Student: How does a binder grip a site where greasy helical side chains lie beside acidic groups and a loop? The target is a DUF982 domain-containing protein from Rhizobium, possibly just one domain of it, and the binder is a nanobody.

Target: MPELSPVPIKEISAQIHGVGGYKTVHTVADLAGILMSNNWPKKAGDPFFQRAIAACLTALEVQGQGEKARKAFVDAARKAGITVLPDDAVRH

Starting nanobody: QVQLVESGGGLVQAEGSLRLSCLVSGDLSFILYIGWYRQAPGKQREFVARINVLDRTNYADSVRGRFTISKDNSKKTLYLQMGSLQPEDTAVYYCRLFSDEHYWGQGTQVTVSS

Co-folded model of the target and the binder:
């Protein structure tokens, strides 16, 4: 098995430290870190959390598909009430 | 500071069994992967087995069916149960952890005699 390395993603910021408390990240490994942080409100029994962390792990294992992991993270964040920037969920 | 300390290595006869332990200590908020690698004399370090944060396991083909990885979160300990050992399993076995960084243990020697 090759050494696991971070998988790049388009930049994203997530509000996990309270008002004005954003964390900006550029890799799938960092997305997984946010999902696993104490600031994430609910993990057990949450299918959005499960899908997001699974997508992150898949991306790390295949060393690609970072944008799929990013999308799953955004979906989980919104369901958990975590603000993300840029907010481009609405596409015409 | 994160530390990984392996133990349980030693000399064992072919077809024997051995259980390795890896104690995880220090300030670490999460673990994405934790597992075992090994390096035989004159060879590159190779993957053996790992567990991810969703408790899914992966094994190298050379050990599948013979080795079992497990963990005990309450003891912060990772295990590798090695069965049907052969001389080609002789190596230094390293515990490895991936979070936002990679951490390695110092290794424990496993020697399988014929």
């Amino acid at each position: 098995m090759p050494e696991l390395s971070p998988v790049p993603i388009k930049e994203i910021s997530a509000q996990i430290h309270g008002v004005g408390g954003y964390k900006t990240v550029h890799t799938v490994a960092d997305l997984a870190g946010i999902l696993m942080s104490n600031n994430w409100p609910k993990k057990a029994g949450d299918p959005f959390f499960q899908r997001a962390i699974a997508a992150c792990l898949t991306a790390l294992e295949v060393q690609g598909q970072g944008e799929k992991a990013r999308k799953a993270f955004v979906d989980a964040a919104r369901k958990a009430g975590i603000t993300v920037l840029p907010d481009d969920a609405v596409r015409h | 500071q994160v530390q990984l300390v392996e133990s349980g290595g030693g000399l064992v006869q072919a077809e024997g069994s051995l259980r390795l332990s890896c104690l995880v200590s220090g300030d670490l908020s999460f673990i994405l992967y934790i597992g075992w690698y090994r390096q035989a004399p004159g060879k590159q370090r190779e993957f053996v087995a790992r567990i991810n944060v969703l408790d899914r396991t992966n094994y190298a083909d050379s050990v599948r069916g013979r080795f079992t990885i497990s963990k005990d979160n309450s003891k912060k300990t990772l295990y590798l149960q090695m069965g049907s050992l052969q001389p080609e399993d002789t190596a230094v076995y390293y515990c490895r952890l991936f979070s936002d960084e990679h951490y390695w243990g110092q290794g424990t020697q496993v020697t399988v005699s014929s």

Tutor: It has to cover nonpolar surface without burying polar groups that lack partners. Every structure and binding effect discussed here is computed, with nothing measured. Residues are numbered sequentially along each chain, without an antibody numbering scheme. The starting design has no reliable pose on the target.

Student: What happens with N52L and L54W, in the binder's CDR2?

Tutor: The variant comes out behind the start in the prediction. Both mutations add nonpolar bulk, but the binder still finds no dependable placement, so there are no contacts to explain the result.

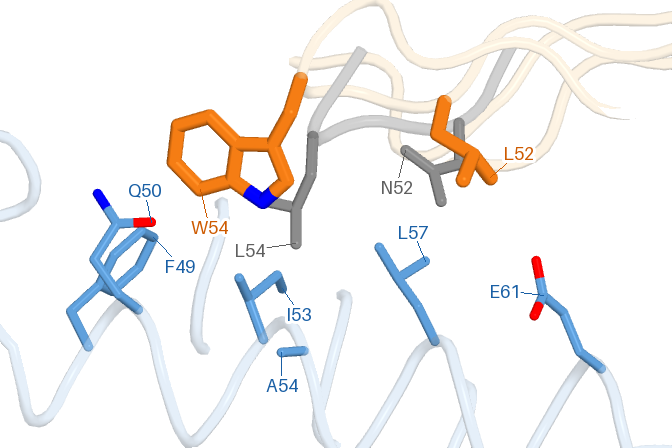
N52L and L54W near target I53, A54, L57 and E61, with old side chains gray, new ones orange and target residues blue. Only one of the repeated predictions is pictured each time, with dashes for its possible hydrogen bonds; a bond that most other predictions lack is treated as absent in the text.

Student: And F30M with Y33R, in CDR1?

Tutor: That pair gives a predicted loss. Two rings give way to a flexible thioether and a positive charge. The pose stays uncertain, and neither mutation can be blamed separately.

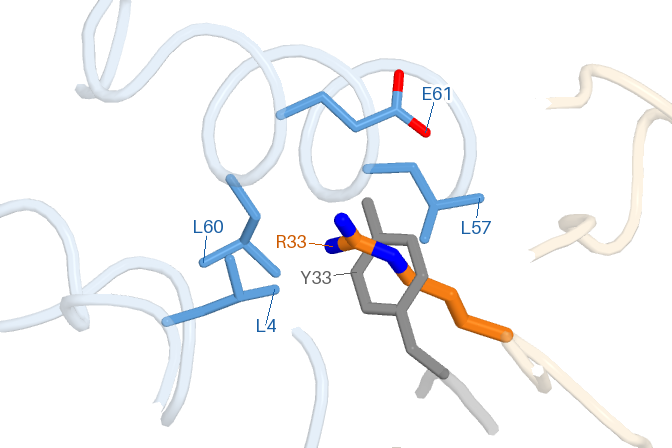
Y33R with target L4, L57, L60 and E61.

Student: What does L54W do by itself?

Tutor: It also falls behind the start in the prediction. Replacing leucine with the larger indole is unfavorable even without N52L, though the unsettled pose cannot show why.

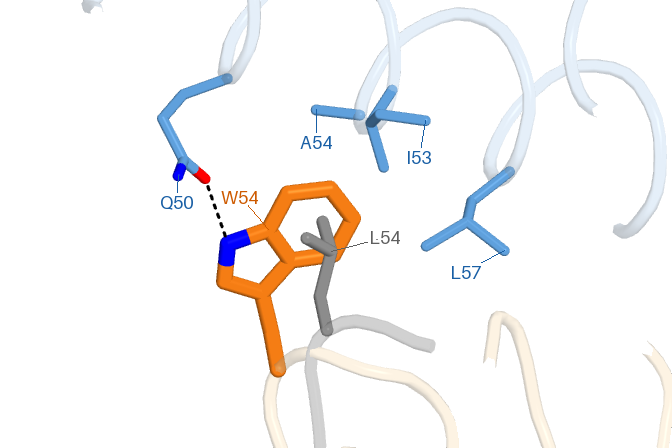
L54W with target Q50, I53, A54 and L57.

Student: How about L32V, in CDR1?

Tutor: The result is a predicted loss. Valine is shorter and branches nearer the backbone, but neither version docks convincingly enough to link that to a contact.

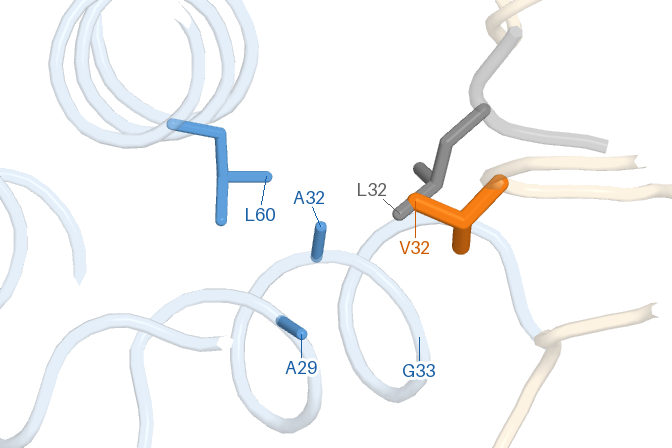
L32V with target A29, A32, G33 and L60.

Student: What about R96N, at the base of CDR3?

Tutor: It brings a large predicted gain and becomes the best design so far. The binder now adopts a defined pose, yet its N96 makes no lasting contact with the target. The benefit is presumably indirect: removing a long, charged side chain may let CDR3 or its neighbors settle differently.

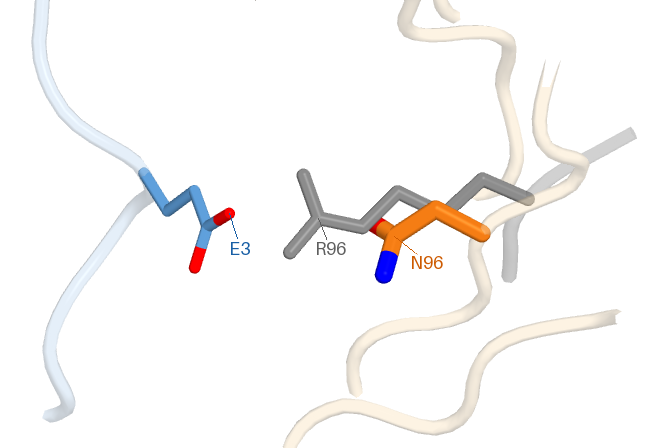
R96N with target E3.

Student: With N96 in place, how does V53P in CDR2 fare?

Tutor: It comes out behind in the prediction. The binder's valine rests against target M36, I53 and L57, a nonpolar patch on the helices. Proline keeps M36 and L57 but lets go of I53. It also restricts the backbone and removes an amide hydrogen, which may suit this loop poorly.

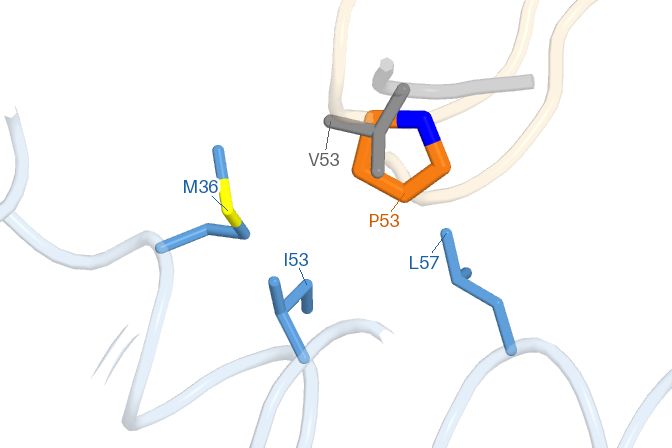
V53P with target M36, I53 and L57.

Student: And Y33F together with R56K, in CDR1 and CDR2?

Tutor: This is a predicted gain, and both mutations carry forward. The binder's Y33 lies against target L4, L57, L60 and E61 and hydrogen-bonds to E61. Phenylalanine keeps all that packing without the bond, so the ring appears to matter more than the hydroxyl. Neither arginine nor lysine at binder position 56 holds a steady contact.

Elsewhere, binder F30 picks up target M36, binder V53 loses target I53, and binder D100 no longer sits near target D30, which may relieve repulsion between the two acids. The credit cannot be divided between the mutations.

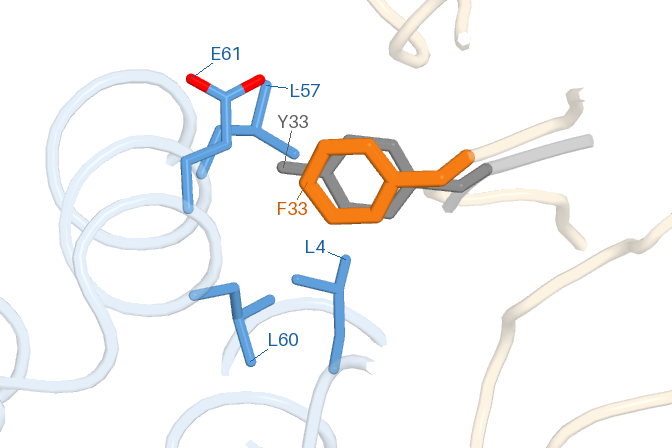
Y33F with target L4, L57, L60 and E61.

Student: What does H102F do in CDR3?

Tutor: It puts the design far behind in the prediction. The binder's histidine touches target L4 and hydrogen-bonds to its backbone. Phenylalanine touches target E3 and L4 but has no ring nitrogen to make that bond. Binder R50 and F98 also lose L4, suggesting that the bond helps hold the target's loop where other side chains can reach it.

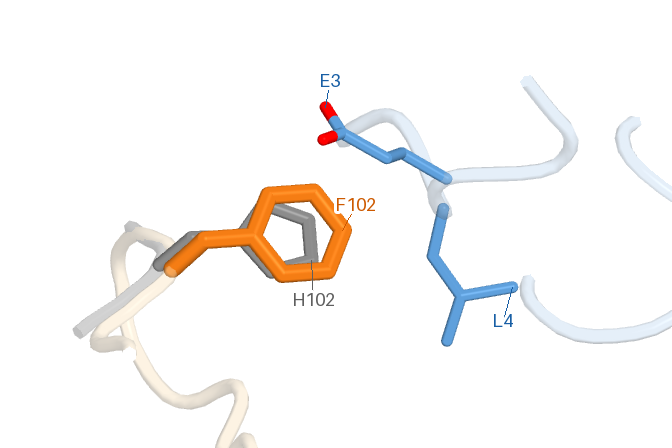
H102F with target E3 and L4.

Student: How do L32I in CDR1 and R50H in CDR2 fare together?

Tutor: They give a large predicted loss. The binder's L32 contacts target A32 and L57, whereas isoleucine contacts A29, A32 and L60. Binder R50 lies against target L4, while the shorter histidine only grazes target E61. Binder F47 gains target M1 and binder V53 regains target I53, but these evidently do not compensate. Either mutation could be responsible, or both.

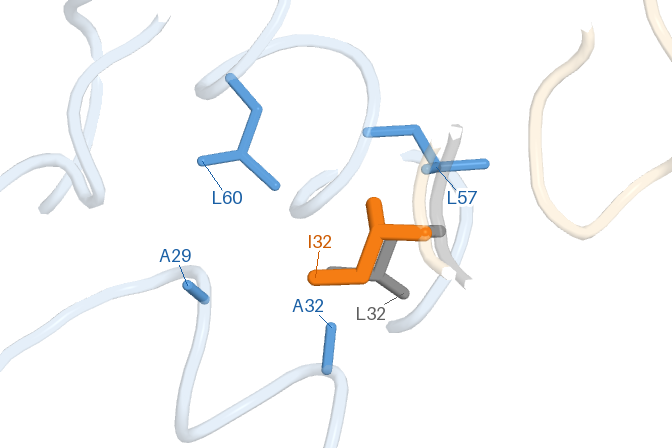
L32I with target A29, A32, L57 and L60.

Student: What about F33W with F98M, in CDR1 and CDR3?

Tutor: The prediction places this variant well behind the best design so far. Tryptophan at binder position 33 keeps target L57, L60 and E61 but loses L4. Binder F98 touches target L4, A29 and L60, and methionine keeps only L60. Binder Y37 also loses target E3, while binder R50 loses its packing and H102 its backbone bond with L4. Both new side chains are largely nonpolar, so the trouble is probably shape, with the target's loop slipping from its seat.

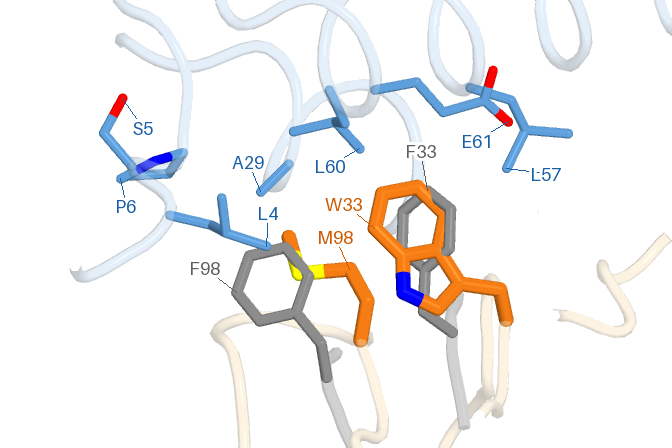
F33W and F98M with target L4, A29, L57, L60 and E61.

Student: And L28G with F33Y, both in CDR1?

Tutor: That combination comes out behind in the prediction. Binder position 28 has no persistent contact either way, though glycine could loosen the loop. Tyrosine keeps the ring's packing and restores the hydrogen bond to target E61, and binder F98 gains target S5. However, binder N52 stops packing against target L57, and binder D100 again approaches target D30. That acid pairing accompanies tyrosine in both comparisons, but a second mutation clouds each one.

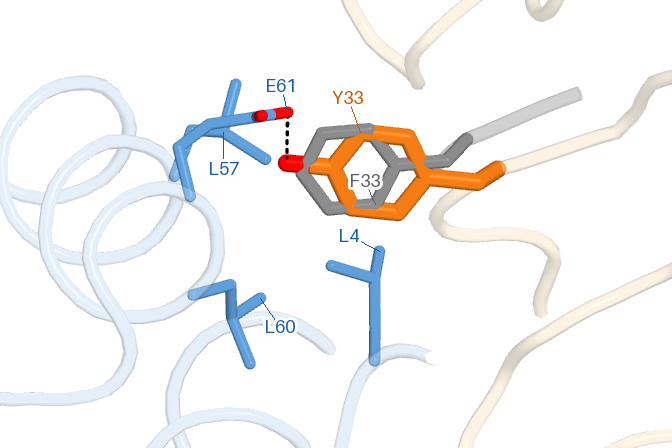
F33Y with target L4, L57, L60 and E61.

Student: What happens with V53D in CDR2 and F98N in CDR3?

Tutor: A large predicted loss follows, and the pose becomes unreliable. Binder V53 had covered target M36 and L57, and binder F98 had covered target L4, A29 and L60. Aspartate and asparagine would have to give up water to face these nonpolar groups, a plausible cost at either position.

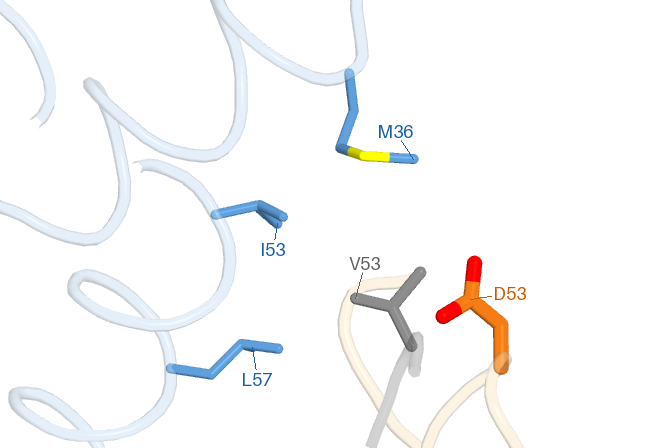
V53D, laid onto the earlier design's pose, with target M36, I53 and L57.

Student: And F98D alone?

Tutor: It lands far behind in the prediction, again with no trustworthy pose. This single mutation is enough to undo the docking, probably because a small carboxylate cannot replace a ring against target L4, A29 and L60 and is costly to bury there.

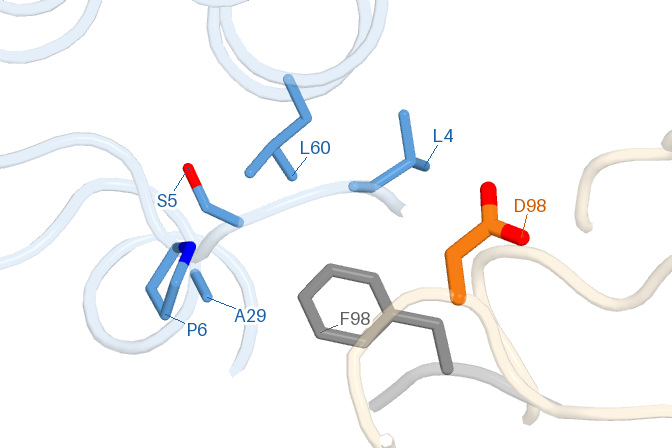
F98D, laid onto the earlier design's pose, with target L4, S5, P6, A29 and L60.

Student: How about F33Q in CDR1 with N52H in CDR2?

Tutor: The predicted loss is large, and the binder has no settled placement. Glutamine removes the binder ring that spanned target L4, L57, L60 and E61. Histidine replaces binder N52, which touched target L57 and hydrogen-bonded to E61. Histidine can make hydrogen bonds too, but with different geometry, so both mutations may contribute.

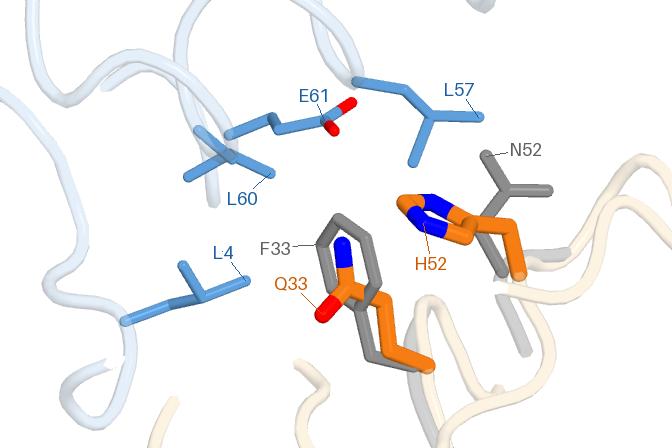
F33Q and N52H with target L4, L57, L60 and E61.

Student: What does F98Y do?

Tutor: It comes out far ahead in the prediction and is now the best design so far. The binder's tyrosine keeps target L4 but no longer packs against A29 or L60, while R45 in the binder's framework gains target P2. Keeping the ring and adding a hydroxyl may favor a slightly different seating of the target's loop. No hydrogen bond from that hydroxyl to the target appears, though, and the contacts do not explain the size of the gain.

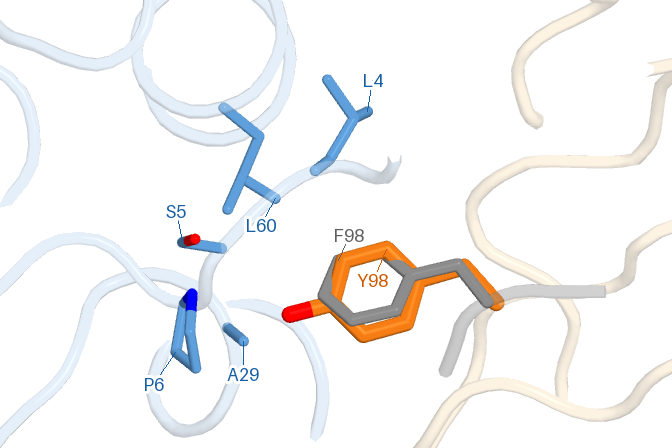
F98Y with target L4, S5, P6, A29 and L60.

Student: From there, what about F33L with Y98Q?

Tutor: Together they produce a large predicted loss. Leucine at binder position 33 retains target L57 and E61 but loses L4 and L60. Where binder Y98 pressed against target L4, glutamine merely brushes L4, A29 and L60. Binder H102 also loses target E3. Removing both rings seems to leave L4 poorly covered, although their separate shares are unknown.

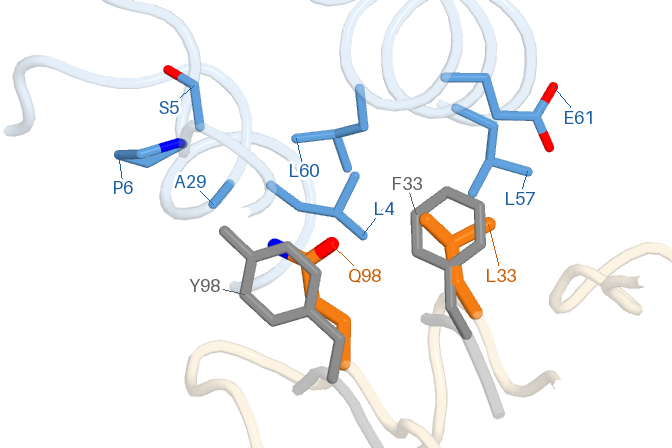
F33L and Y98Q with target L4, A29, L57, L60 and E61.

Student: And L54A, in CDR2?

Tutor: That variant comes out behind in the prediction. The binder's leucine lies along target I53, A54 and L57 on one helix, while alanine only just reaches L57. Lost nonpolar coverage is the likely cause. Since tryptophan also fared worse in the starting design, leucine may be about the size this spot takes.

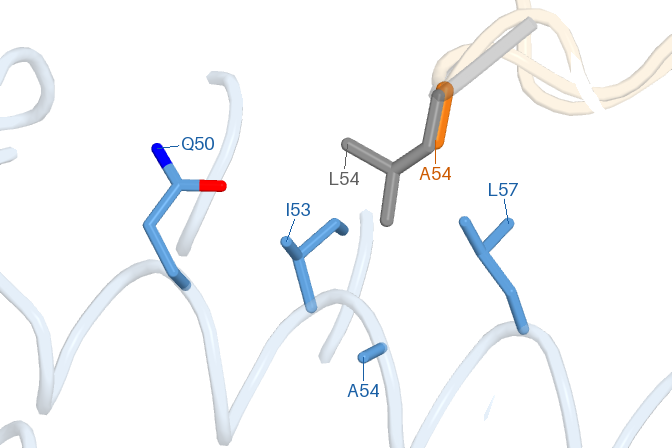
L54A with target Q50, I53, A54 and L57.

Student: What about F30A, in CDR1?

Tutor: It gives a predicted loss. The binder's phenylalanine covers target G33 and M36, and alanine keeps only M36. Glycine leaves an open patch on a helix where a flat ring can lie, and a methyl group is probably too short to fill it.

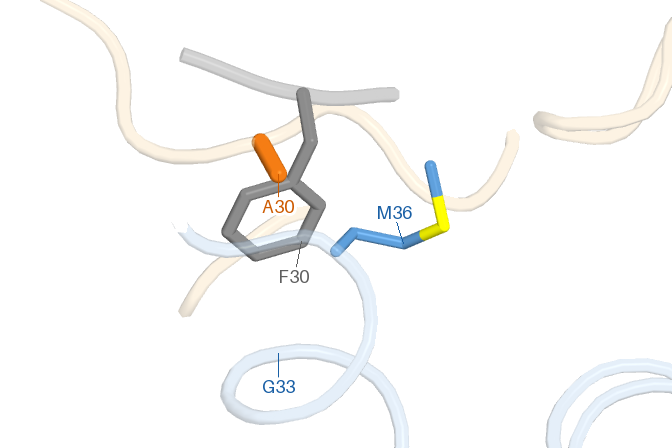
F30A with target G33 and M36.

Student: How does R50H fare on its own?

Tutor: It falls behind the best design so far in the prediction. The binder's arginine packs against target L4, while histidine touches target M1 instead. Binder F47 gains M1, and binder R45 forms a salt bridge with target E3. But binder Y37 and R45 lose target P2, and binder H102 loses E3. Arginine's long side chain seems to help position the loop, and the new salt bridge does not make up for its absence.

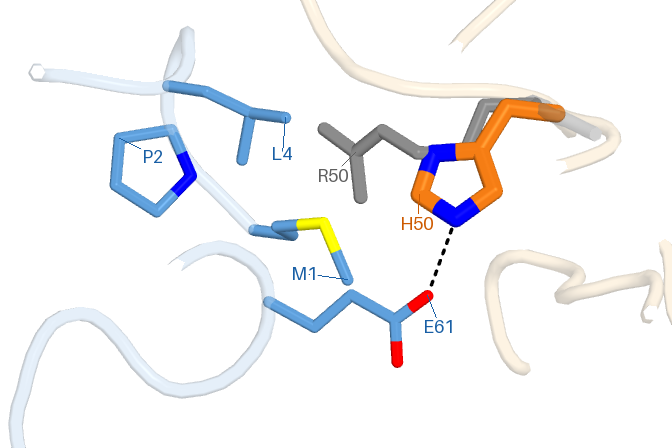
R50H with target M1, P2, L4 and E61.

Student: Which design is best overall?

Tutor: The one carrying Y33F, R56K, R96N and F98Y. It comes out far ahead of the start in the prediction and has a confidently modelled interface.

Final nanobody: QVQLVESGGGLVQAEGSLRLSCLVSGDLSFILFIGWYRQAPGKQREFVARINVLDKTNYADSVRGRFTISKDNSKKTLYLQMGSLQPEDTAVYYCNLYSDEHYWGQGTQVTVSS

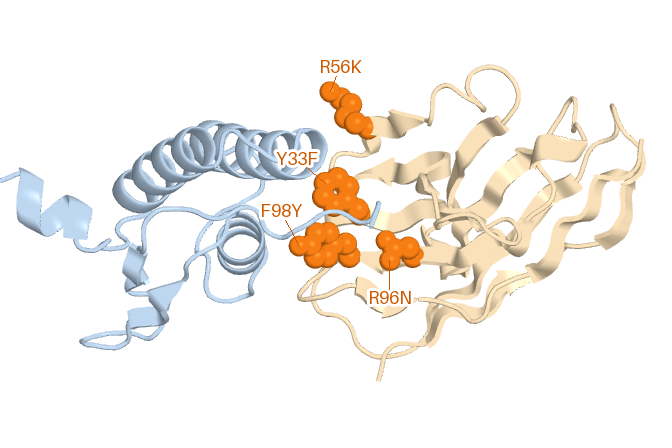
The whole final complex, with the target pale blue, the binder pale orange and side chains that differ from the start as orange spheres.

Student: So what does this target want from a binder?

Tutor: The predictions favor holding its helices and its N-terminal loop together. On the helices, they favor nonpolar side chains of fitting size: binder F30 over target G33 and M36, L32 against target A32, V53 against target L57, and L54 along target I53, A54 and L57. Binder F33 bridges the loop's L4 and the helical L57 and L60, while binder N52 and N58 offer amide hydrogen bonds to target E61.

At the loop, they favor surrounding target L4 with a tyrosine at binder position 98, a long arginine at 50 and a histidine at 102 that bonds to the backbone. The binder's framework residues Y37, R45 and W104 cover target P2 and E3. Away from direct contact, asparagine is favored over arginine at binder position 96.

The predictions argue against trimming binder positions 30 or 54 to alanine, putting proline at 53, replacing the ring at 98 with an acid, or giving up the backbone bond at 102. Variants that swap the ring at 33 for anything larger or nonaromatic also fare poorly, though always alongside another mutation.